The starting design was a 121-residue nanobody (VHH) modelled against a nucleotidyltransferase family protein from Zavarzinia, or possibly one domain of it. All structures here were computed, and effects on binding were judged from a model's assessment of the interface, with nothing measured.

Target: MTAYRPQYLEALALIARAASATVKAGGAAPILVGGAAVEFFTGGAITSGDFDLWTGADDLIRRNLLAVGFKDEDRQGRLVRGFYHPDLDMGVELVSGHLFDGRCDRARLVLARIGKDTIHLAPIEDLIADRMGQYNSSPQKVPAMLEQAAVLYLLADGLDDAYLHRRIHEDTAGDFGLPDLKDAAQELASKHERSRRHD

Starting nanobody: EVQLVESGGGLVQAGGSLRLSCAASGRTFSLSFVGWFRQAPGKERTFVARITLNNDFTYYADSVKGRFTISRDNAKNTVYLQMNSLKPEDTAIYYCAAIPDSSPVGRYDYWGQGTQVTVSS

Here is the predicted structure of the unmutated complex.
């Protein structure tokens, strides 16, 4: 798949509208993180479940999500910080606390334009580090997280290698760094190159 | 296969504007993204901006946001980079690149030859 799923596009547009309205009213800018941010940067090549939206405990973003058709995800007493859109079957989870445990350099936030609205996203370096952290901490060592980090690395432009290395090291408790990411990316690129050469 | 050709580069004074064009030819219906990159002498190539061809979603490197705008003309298979409030630090060879639909890893497989932008003063 080389294009975004229709329900992802519609949900993203509504979330960007809610985020833009929040900023316009003087609220802190919500930041898209997690798998939905990975989906954005990869153009839908990697799909996600719900949208993870970092914010403080800000009633304004909650009200703006409701205003664009999301509803509280408290069906059967499940998540108290979650929302869903019944027509799109897409959810939003509000994430609180320090962004990436306070390790994210906020000057590196990405600003995306979604139609006439905007939304902030986590820096690609921080998304990579988070994916590698999840890979490292998972008892099962699910390969998908490392592959997502590798795809982001191959897609991205001239990332800040020193910053990226530090963030990976921090998020993996020192077990990995940029060389490990480069090895994963090289392996993925080699598989892709072999496939294309035999067309 | 796709060929990309950049144009519109040149010499401009700081504070000025330029519009770059990236004309795509060949199997252009198989492209997902077009991006602009730049490379200053002796430095690594860096990302500038990207547009998603299906829905015109855009995003920008921090160093150019608010000053540069990526856009496209569907009928002409052309992507533009409008560069305003240019600074000497924007001096570089600017490349357009494209990610095809078939790319399983989201890699920029097609690259143009580049166009020089020089910002004086």
């Amino acid at each position: 798949m080389t294009a975004y799923r229709p329900q992802y596009l519609e949900a993203l547009a509504l979330i960007a509208r809610a985020a833009s309205a929040t900023v316009k009213a003087g609220g802190a800018a919500p930041i898209l993180v997690g798998g939905a941010a990975v989906e954005f940067f990869t153009g839908g090549a990697i799909t996600s479940g719900d949208f993870d939206l970092w914010t403080g405990a800000d009633d304004l973003i909650r009200r703006n999500l409701l205003a664009v058709g999301f509803k509280d995800e408290d069906r059967q007493g499940r998540l108290v910080r979650g929302f869903y859109h019944p027509d799109l079957d897409m959810g939003v989870e509000l994430v609180s606390g320090h962004l990436f445990d306070g390790r994210c350099d906020r000057a590196r936030l990405v600003l995306a334009r979604i139609g006439k609205d905007t939304i902030h996203l986590a820096p690609i370096e921080d998304l990579i580090a988070d994916r590698m952290g999840q890979y490292n901490s998972s008892p099962q060592k699910v390969p998908a997280m490392l592959e997502q980090a590798a795809v982001l690395y191959l897609l991205a432009d001239g990332l800040d290698d020193a910053y990226l290395h530090r963030r990976i090291h921090e998020d993996t408790a020192g077990d990995f760094g940029l060389p490990d990411l480069k090895d994963a990316a090289q392996e993925l690129a080699s598989k892709h190159e072999r496939s294309r050469r035999h067309d | 296969e796709v060929q990309l050709v950049e144009s519109g580069g040149g010499l401009v004074q700081a504070g000025g504007s330029l519009r770059l064009s990236c004309a795509a030819s060949g199997r252009t219906f198989s492209l997902s993204f077009v991006g602009w990159f730049r490379q200053a002498p002796g430095k690594e190539r860096t990302f500038v901006a990207r547009i998603t061809l299906n829905n015109d979603f855009t995003y920008y490197a921090d160093s150019v946001k608010g000053r540069f705008t990526i856009s496209r003309d569907n009928a002409k298979n052309t992507v533009y980079l409008q560069m305003n409030s240019l600074k000497p630090e924007d001096t570089a060879i600017y490349y357009c690149a494209a990610i095809p639909d078939s790319s399983p890893v989201g890699r920029y497989d097609y690259w143009g030859q580049g166009t020089q932008v020089t910002v004086s003063s």

Residues are numbered sequentially along each chain, not by an antibody scheme. CDR2 lay against a largely hydrophobic patch: its F57 rested on the target's Y4, L9, L12, F40 and I114, and its Y59 on the target's F40, F41, V110 and A112. In the same loop, R50 hydrogen-bonded to the backbone of target F40 and F41. CDR1 reached target T2 and G43, and the framework leaned on target D157. CDR3 met a helix near the target's C-terminus, with P104 and V105 against target H192, and R107 and D109 forming salt bridges to target E193 and R196, respectively.

## Trial 1: S102→Y

S102, in CDR3, had no consistent contact with the target. Replacing it with tyrosine was predicted to impair binding, and the starting sequence remained the working design. The variant could not be placed reliably, so no contacts explain the result, though a large ring may have been hard to accommodate in the loop.

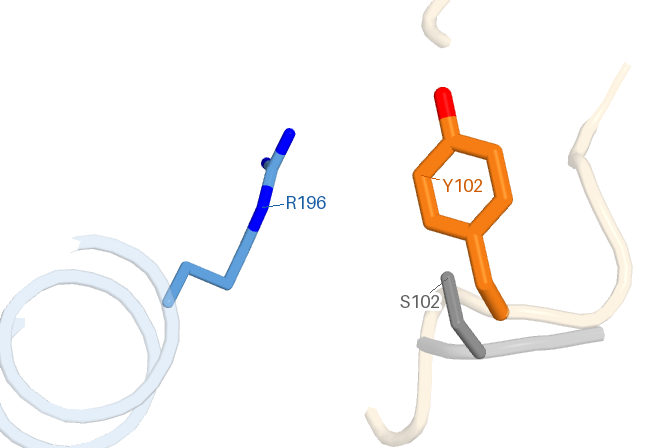
S102→Y is shown near target R196, with the old side chain in gray, the new one in orange and the target in blue. Only one of the repeated predictions is pictured each time, with dashes for its possible hydrogen bonds; the text counts only contacts that most of the models share.

## Trial 2: D101→K

The neighbouring D101 only brushed target T2. With lysine there, the nanobody was expected to be a much weaker binder, and the mutation was dropped. No dependable pose emerged. The aspartate may have helped shape CDR3, a role that a longer side chain of opposite charge would fill poorly.

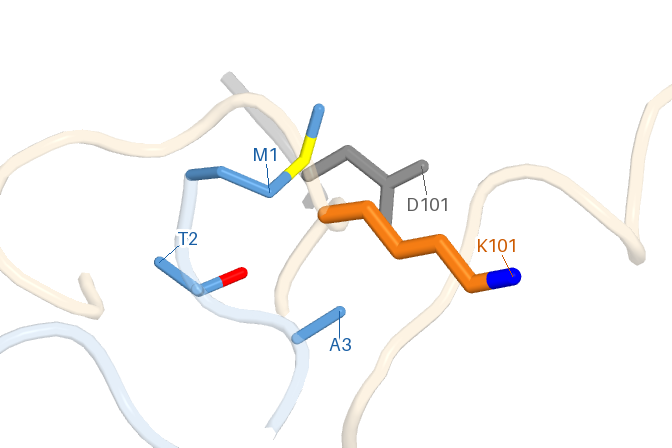
D101→K is shown with target M1, T2 and A3.

## Trial 3: G106→A

G106, further along CDR3, grazed target L155. Adding a methyl group was predicted to improve binding, and this variant became the working design. A106 made light contact with target T2, T42 and L155. It probably filled a small gap among them, and may also have steadied the loop, since alanine allows less backbone freedom than glycine.

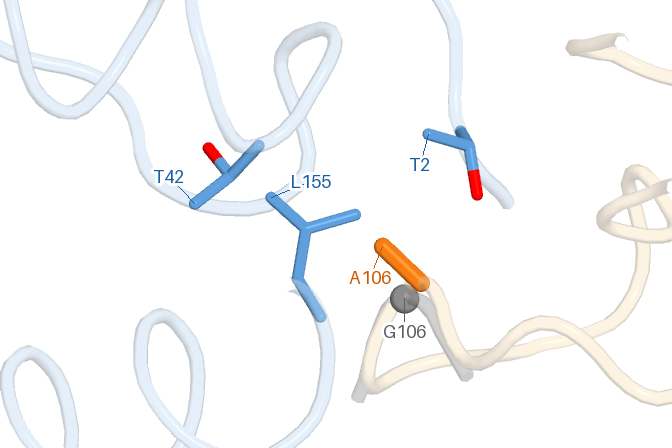
G106→A is shown among target T2, T42 and L155.

## Trial 4: Y108→M

Y108 in CDR3 also lay at the edge of target L155. The methionine variant was expected to be a weaker binder and was set aside. M108 found no lasting partner. Elsewhere, the nanobody's R50 and T52 lost their contacts with target Y4, although N55 gained one, and R107 lost its salt bridge to target E193. These scattered changes suggest that the ring helped position the nanobody.

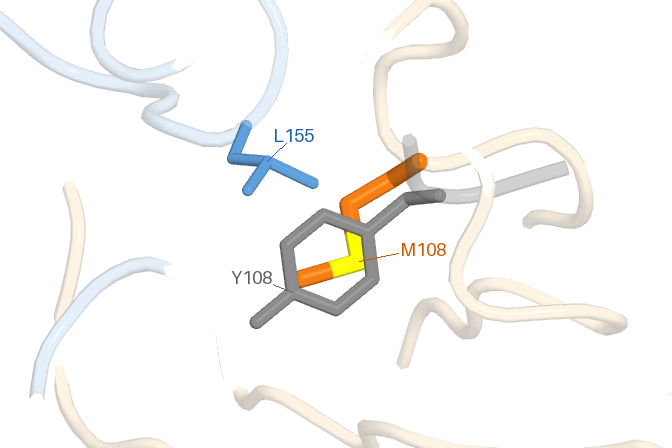
Y108→M is shown beside target L155.

## Trial 5: T58→D

T58 in CDR2 shared a backbone-to-backbone hydrogen bond with R113, on a strand of the target. Aspartate was predicted to improve binding and joined A106 in the working design. D58 kept that bond, and it also lay against the arginine and formed a salt bridge with it. The likely benefit was a complementary charge added where the backbone already held the two residues together.

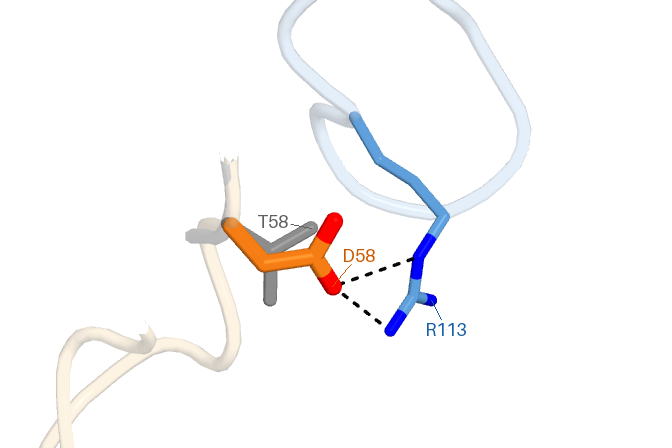
T58→D is shown next to target R113.

## Trial 6: S103→N

S103 in CDR3 sat lightly against M1 and T2 at the target's N-terminus. Asparagine was expected to make a weaker binder, so serine stayed. N103 lay against target H192 and hydrogen-bonded to it, but the nanobody's F33 lost target Y4, and framework residues F37 and R45 both lost target D157. The new bond seems to have come with a shift that cost more elsewhere.

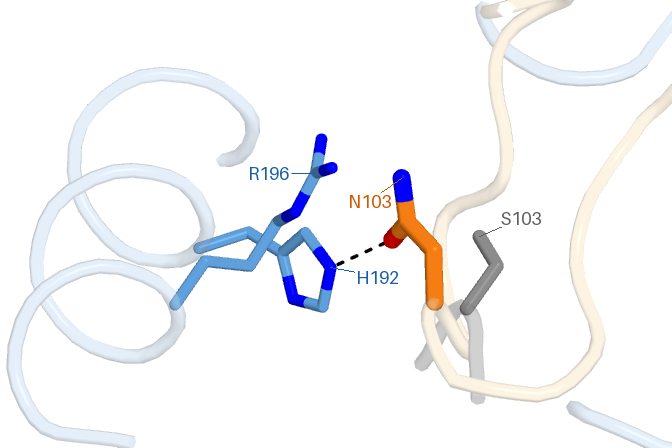
S103→N is shown with target H192 and R196.

## Trial 7: D56→N

D56 in CDR2 made marginal contact with target R113. Exchanging its acid for an amide was predicted to impair binding, and the working design was unchanged. N56 only skimmed target R113 and G115. The nanobody's R50 lost its hydrogen bond to target Y4, and V105 moved from target V151 to L154. Negative charge near target R113 may have been useful even without a salt bridge.

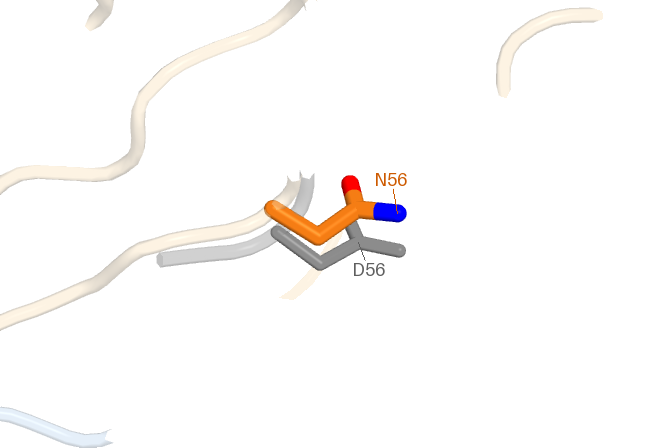
D56→N is shown in close-up, with no target residue near enough to be drawn.

## Trial 8: T52→W

T52, also in CDR2, was only just in contact with target Y4 in the working design. Tryptophan was predicted to impair binding severely and was not kept. The model gave no trustworthy placement. A plausible reading is that there was too little room beside target Y4 for so large a side chain.

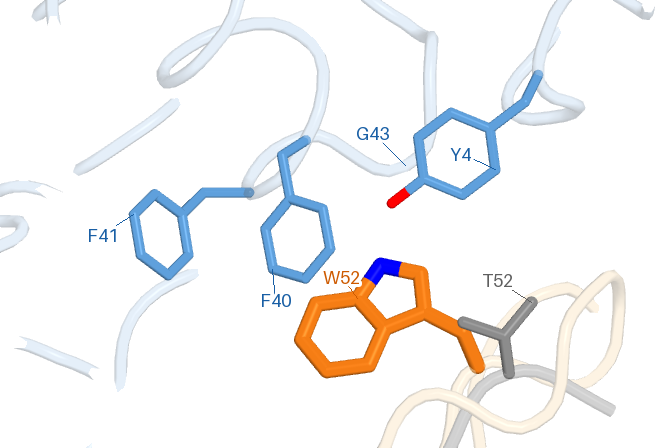
T52→W is shown with target Y4, F40, F41 and G43.

## Trial 9: F33→V

F33 in CDR1 rested against target T2, Y4 and G43. The valine variant was expected to be a far weaker binder, so phenylalanine remained. Its pose was too uncertain to interpret. Valine, though hydrophobic, was probably too short to span the target's N-terminal segment and G43 loop as the ring had.

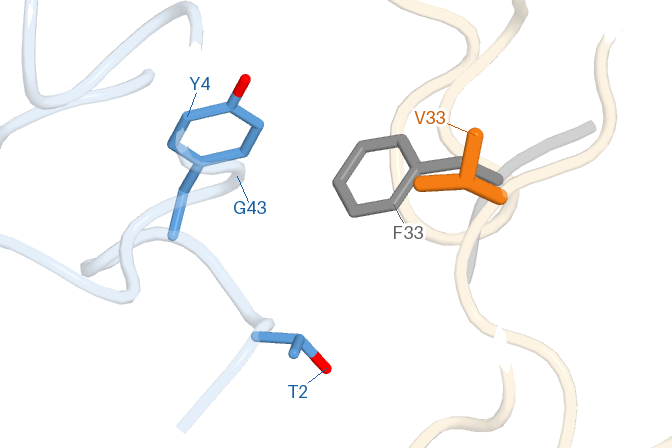
F33→V is shown against target T2, Y4 and G43.

## Trial 10: D58→W

D58 held target R113 through a backbone hydrogen bond, side-chain contact and a salt bridge. A large predicted impairment of binding followed its replacement with tryptophan, and aspartate was retained. No reliable complex was obtained. Lost charge alone seems an incomplete explanation, because neutral threonine had supported a pose; the bulky ring may also have disturbed the backbone pairing.

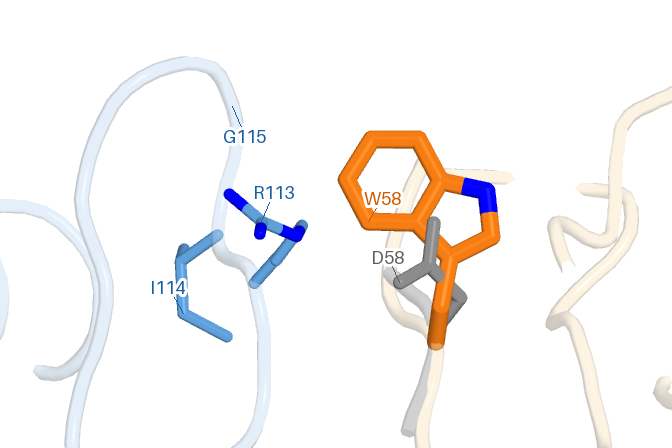
D58→W is shown along target R113, I114 and G115.

## Trial 11: R50→L

R50 in CDR2 hydrogen-bonded to target Y4 and to the backbone of target F40 and F41. With leucine, the design was expected to be a much weaker binder, and the mutation was discarded. The variant had no well-defined position on the target. Leucine's side chain cannot donate hydrogen bonds, so it presumably left the arginine's polar partners unsatisfied.

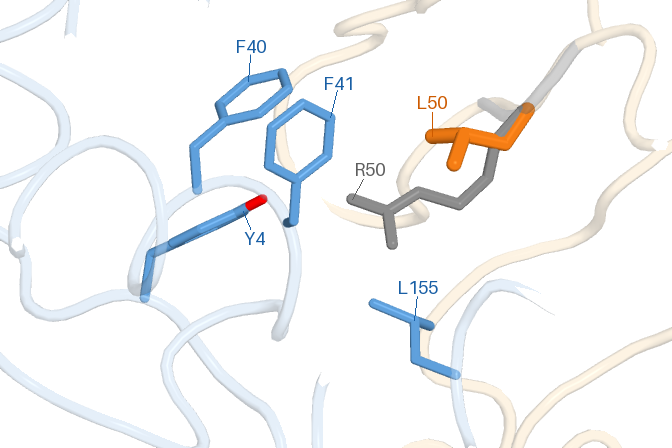
R50→L is overlaid on the earlier design's pose, with target Y4, F40, F41 and L155.

## Trial 12: A106→T

In the working design, A106 now sat against target T42. Threonine was predicted to impair binding, leaving alanine in place. T106 contacted target L155 instead, while the nanobody's F33 and R50 both lost their hold on target Y4. The larger, branched side chain may have overfilled the space and nudged the nanobody away from that tyrosine.

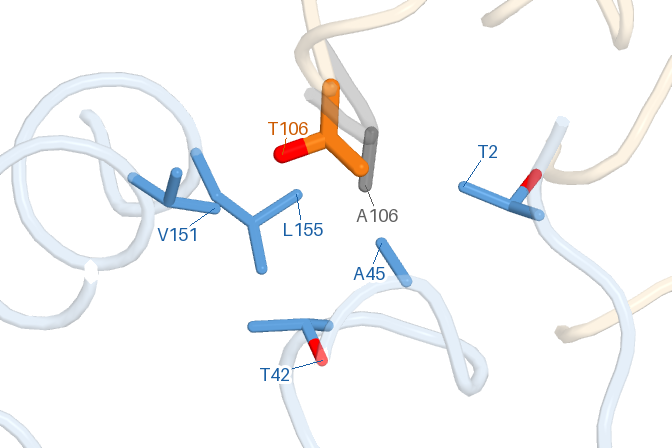
A106→T is shown among target T2, T42, A45, V151 and L155.

## Trial 13: V105→I

V105 in CDR3 nestled against V151 and L188, both on target helices. Isoleucine was predicted to improve binding greatly and was carried forward with A106 and D58. I105 kept both contacts and also reached target H192. The backbones of the nanobody's S103 and A106 gained hydrogen bonds to target M1 and T2, respectively. Its R107 settled against target H192, giving up the salt bridge to target E193 but also leaving the like charge of target R196. The extra carbon probably filled the hydrophobic recess better and seated the whole loop more closely.

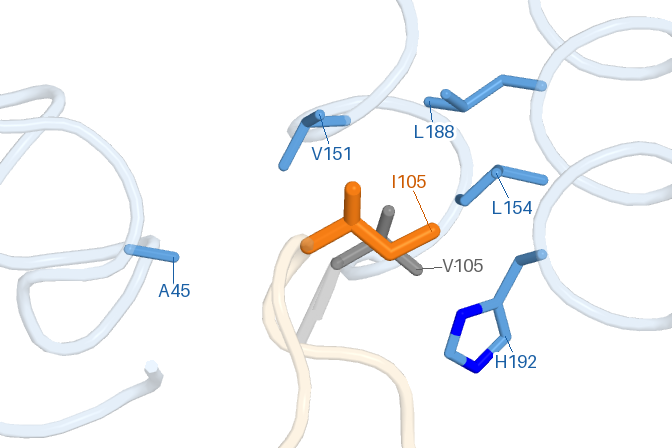
V105→I is shown with target A45, V151, L154, L188 and H192.

## Trial 14: R50→K

R50 still bonded to target Y4 and the backbone of target F40 and F41. Lysine, which keeps the positive charge, was predicted to impair binding sharply, so arginine stayed. K50 made none of those bonds and merely grazed target D157. The nanobody's F33 and I99 lost target T2, and R45 lost its salt bridge to target D157, despite new contacts from S32, F47 and D56. Together with the leucine result, this suggests that the site depended on arginine's reach and multiple hydrogen-bond donors, for which charge was no substitute.

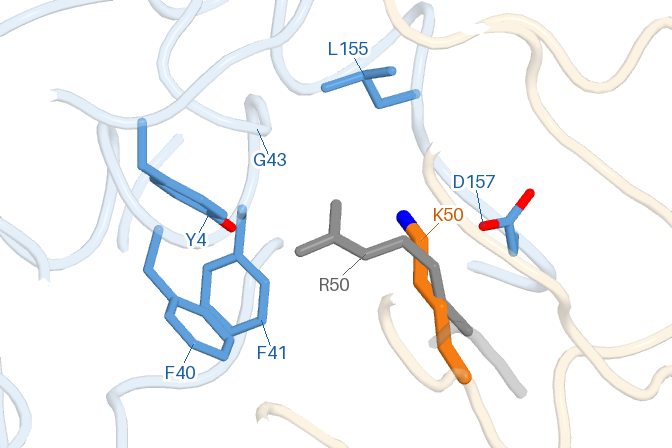
R50→K is shown with target Y4, F40, F41, G43, L155 and D157.

## Trial 15: T52→R

T52 still had only glancing contact with target Y4. The arginine variant was expected to be a far weaker binder and was not adopted. As with tryptophan, the pose was unresolved. Similar outcomes from two large but chemically different side chains point to limited space.

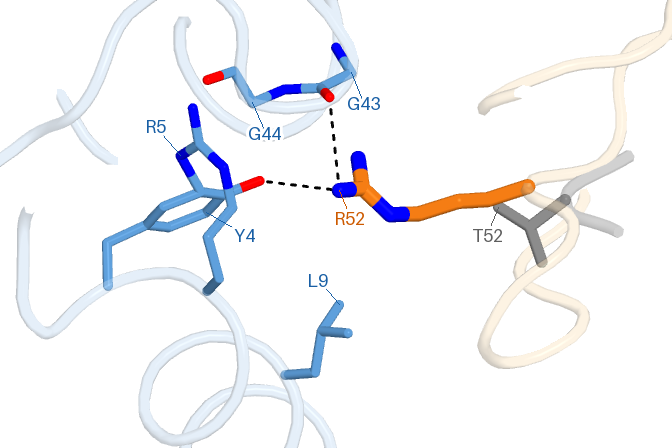
T52→R is shown with target Y4, R5, L9, G43 and G44.

## Trial 16: S32→N

S32 in CDR1 hydrogen-bonded to the backbone of target T2. Asparagine left predicted binding essentially unchanged, and the working design kept serine. N32 made the same kind of bond, so either small polar residue apparently served.

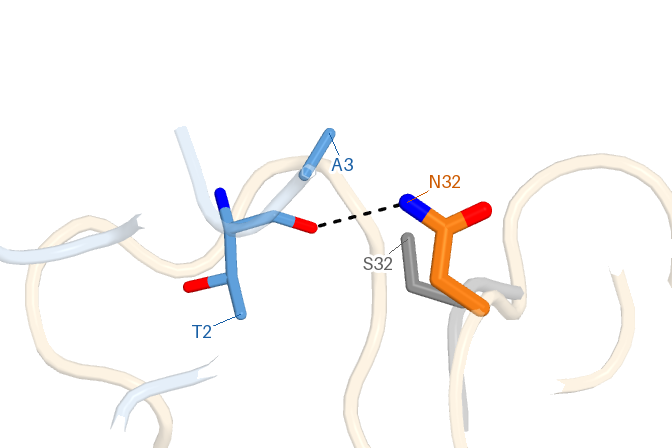
S32→N is shown beside target T2 and A3.

## Trial 17: A106→P

A106 lay against target T42, and its backbone hydrogen-bonded to target T2. Proline was expected to give a weaker binder and was not taken up. P106 touched more of the target, covering T42, A45, V151 and L155, but the backbone bond disappeared. The nanobody's S32, F33 and T46 also lost their contacts with target T2, Y4 and G158, respectively. Proline has no backbone NH to donate, and, like threonine, it may have been too bulky here.

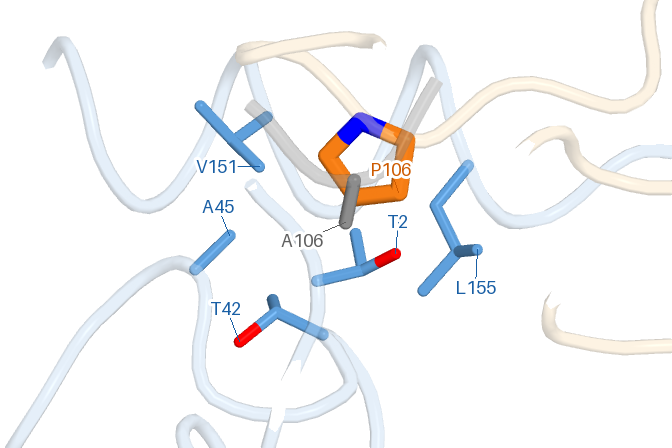
A106→P is shown among target T2, T42, A45, V151 and L155.

## The final design

The best design overall carried T58→D + V105→I + G106→A. It was expected to be a much stronger binder than the starting nanobody, and its interface was modelled with confidence.

Final nanobody: EVQLVESGGGLVQAGGSLRLSCAASGRTFSLSFVGWFRQAPGKERTFVARITLNNDFDYYADSVKGRFTISRDNAKNTVYLQMNSLKPEDTAIYYCAAIPDSSPIARYDYWGQGTQVTVSS

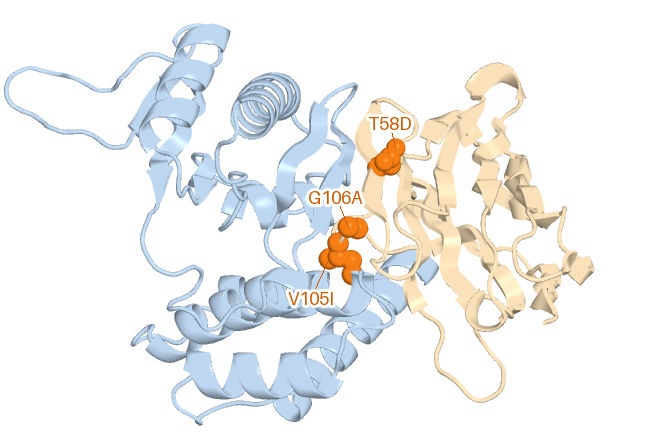
The final complex is shown with the target in pale blue, the nanobody in pale orange and the side chains that differ from the start as orange spheres.

## What the predictions favored

The predictions favored small refinements around conserved anchors. The target's N-terminal segment and the region from its F40 to G43 called for the nanobody's aromatic F33 and, specifically, arginine at position 50. The nanobody's contacts with target Y4 were repeatedly lost in variants with weaker predicted binding. Its F57 and Y59 covered the main hydrophobic patch, while R45 and D109 paired with target D157 and R196, although none of these four nanobody positions was mutated.

The recess formed by target V151, L188 and H192 suited isoleucine at nanobody position 105, and target R113 favored aspartate at both 56 and 58. Position 106 did best with alanine, which offered a little bulk and kept its backbone NH. D101, S102, S103 and Y108 were each preferred to the one alternative tried, while position 32 accepted serine or asparagine.

The changes to avoid were large side chains at nanobody positions 52, 58 and 102, charge reversal at 101, and replacement of R50 or shrinking of F33. Extra local contacts, as with N103 and P106, did not improve predicted binding when established ones elsewhere were lost.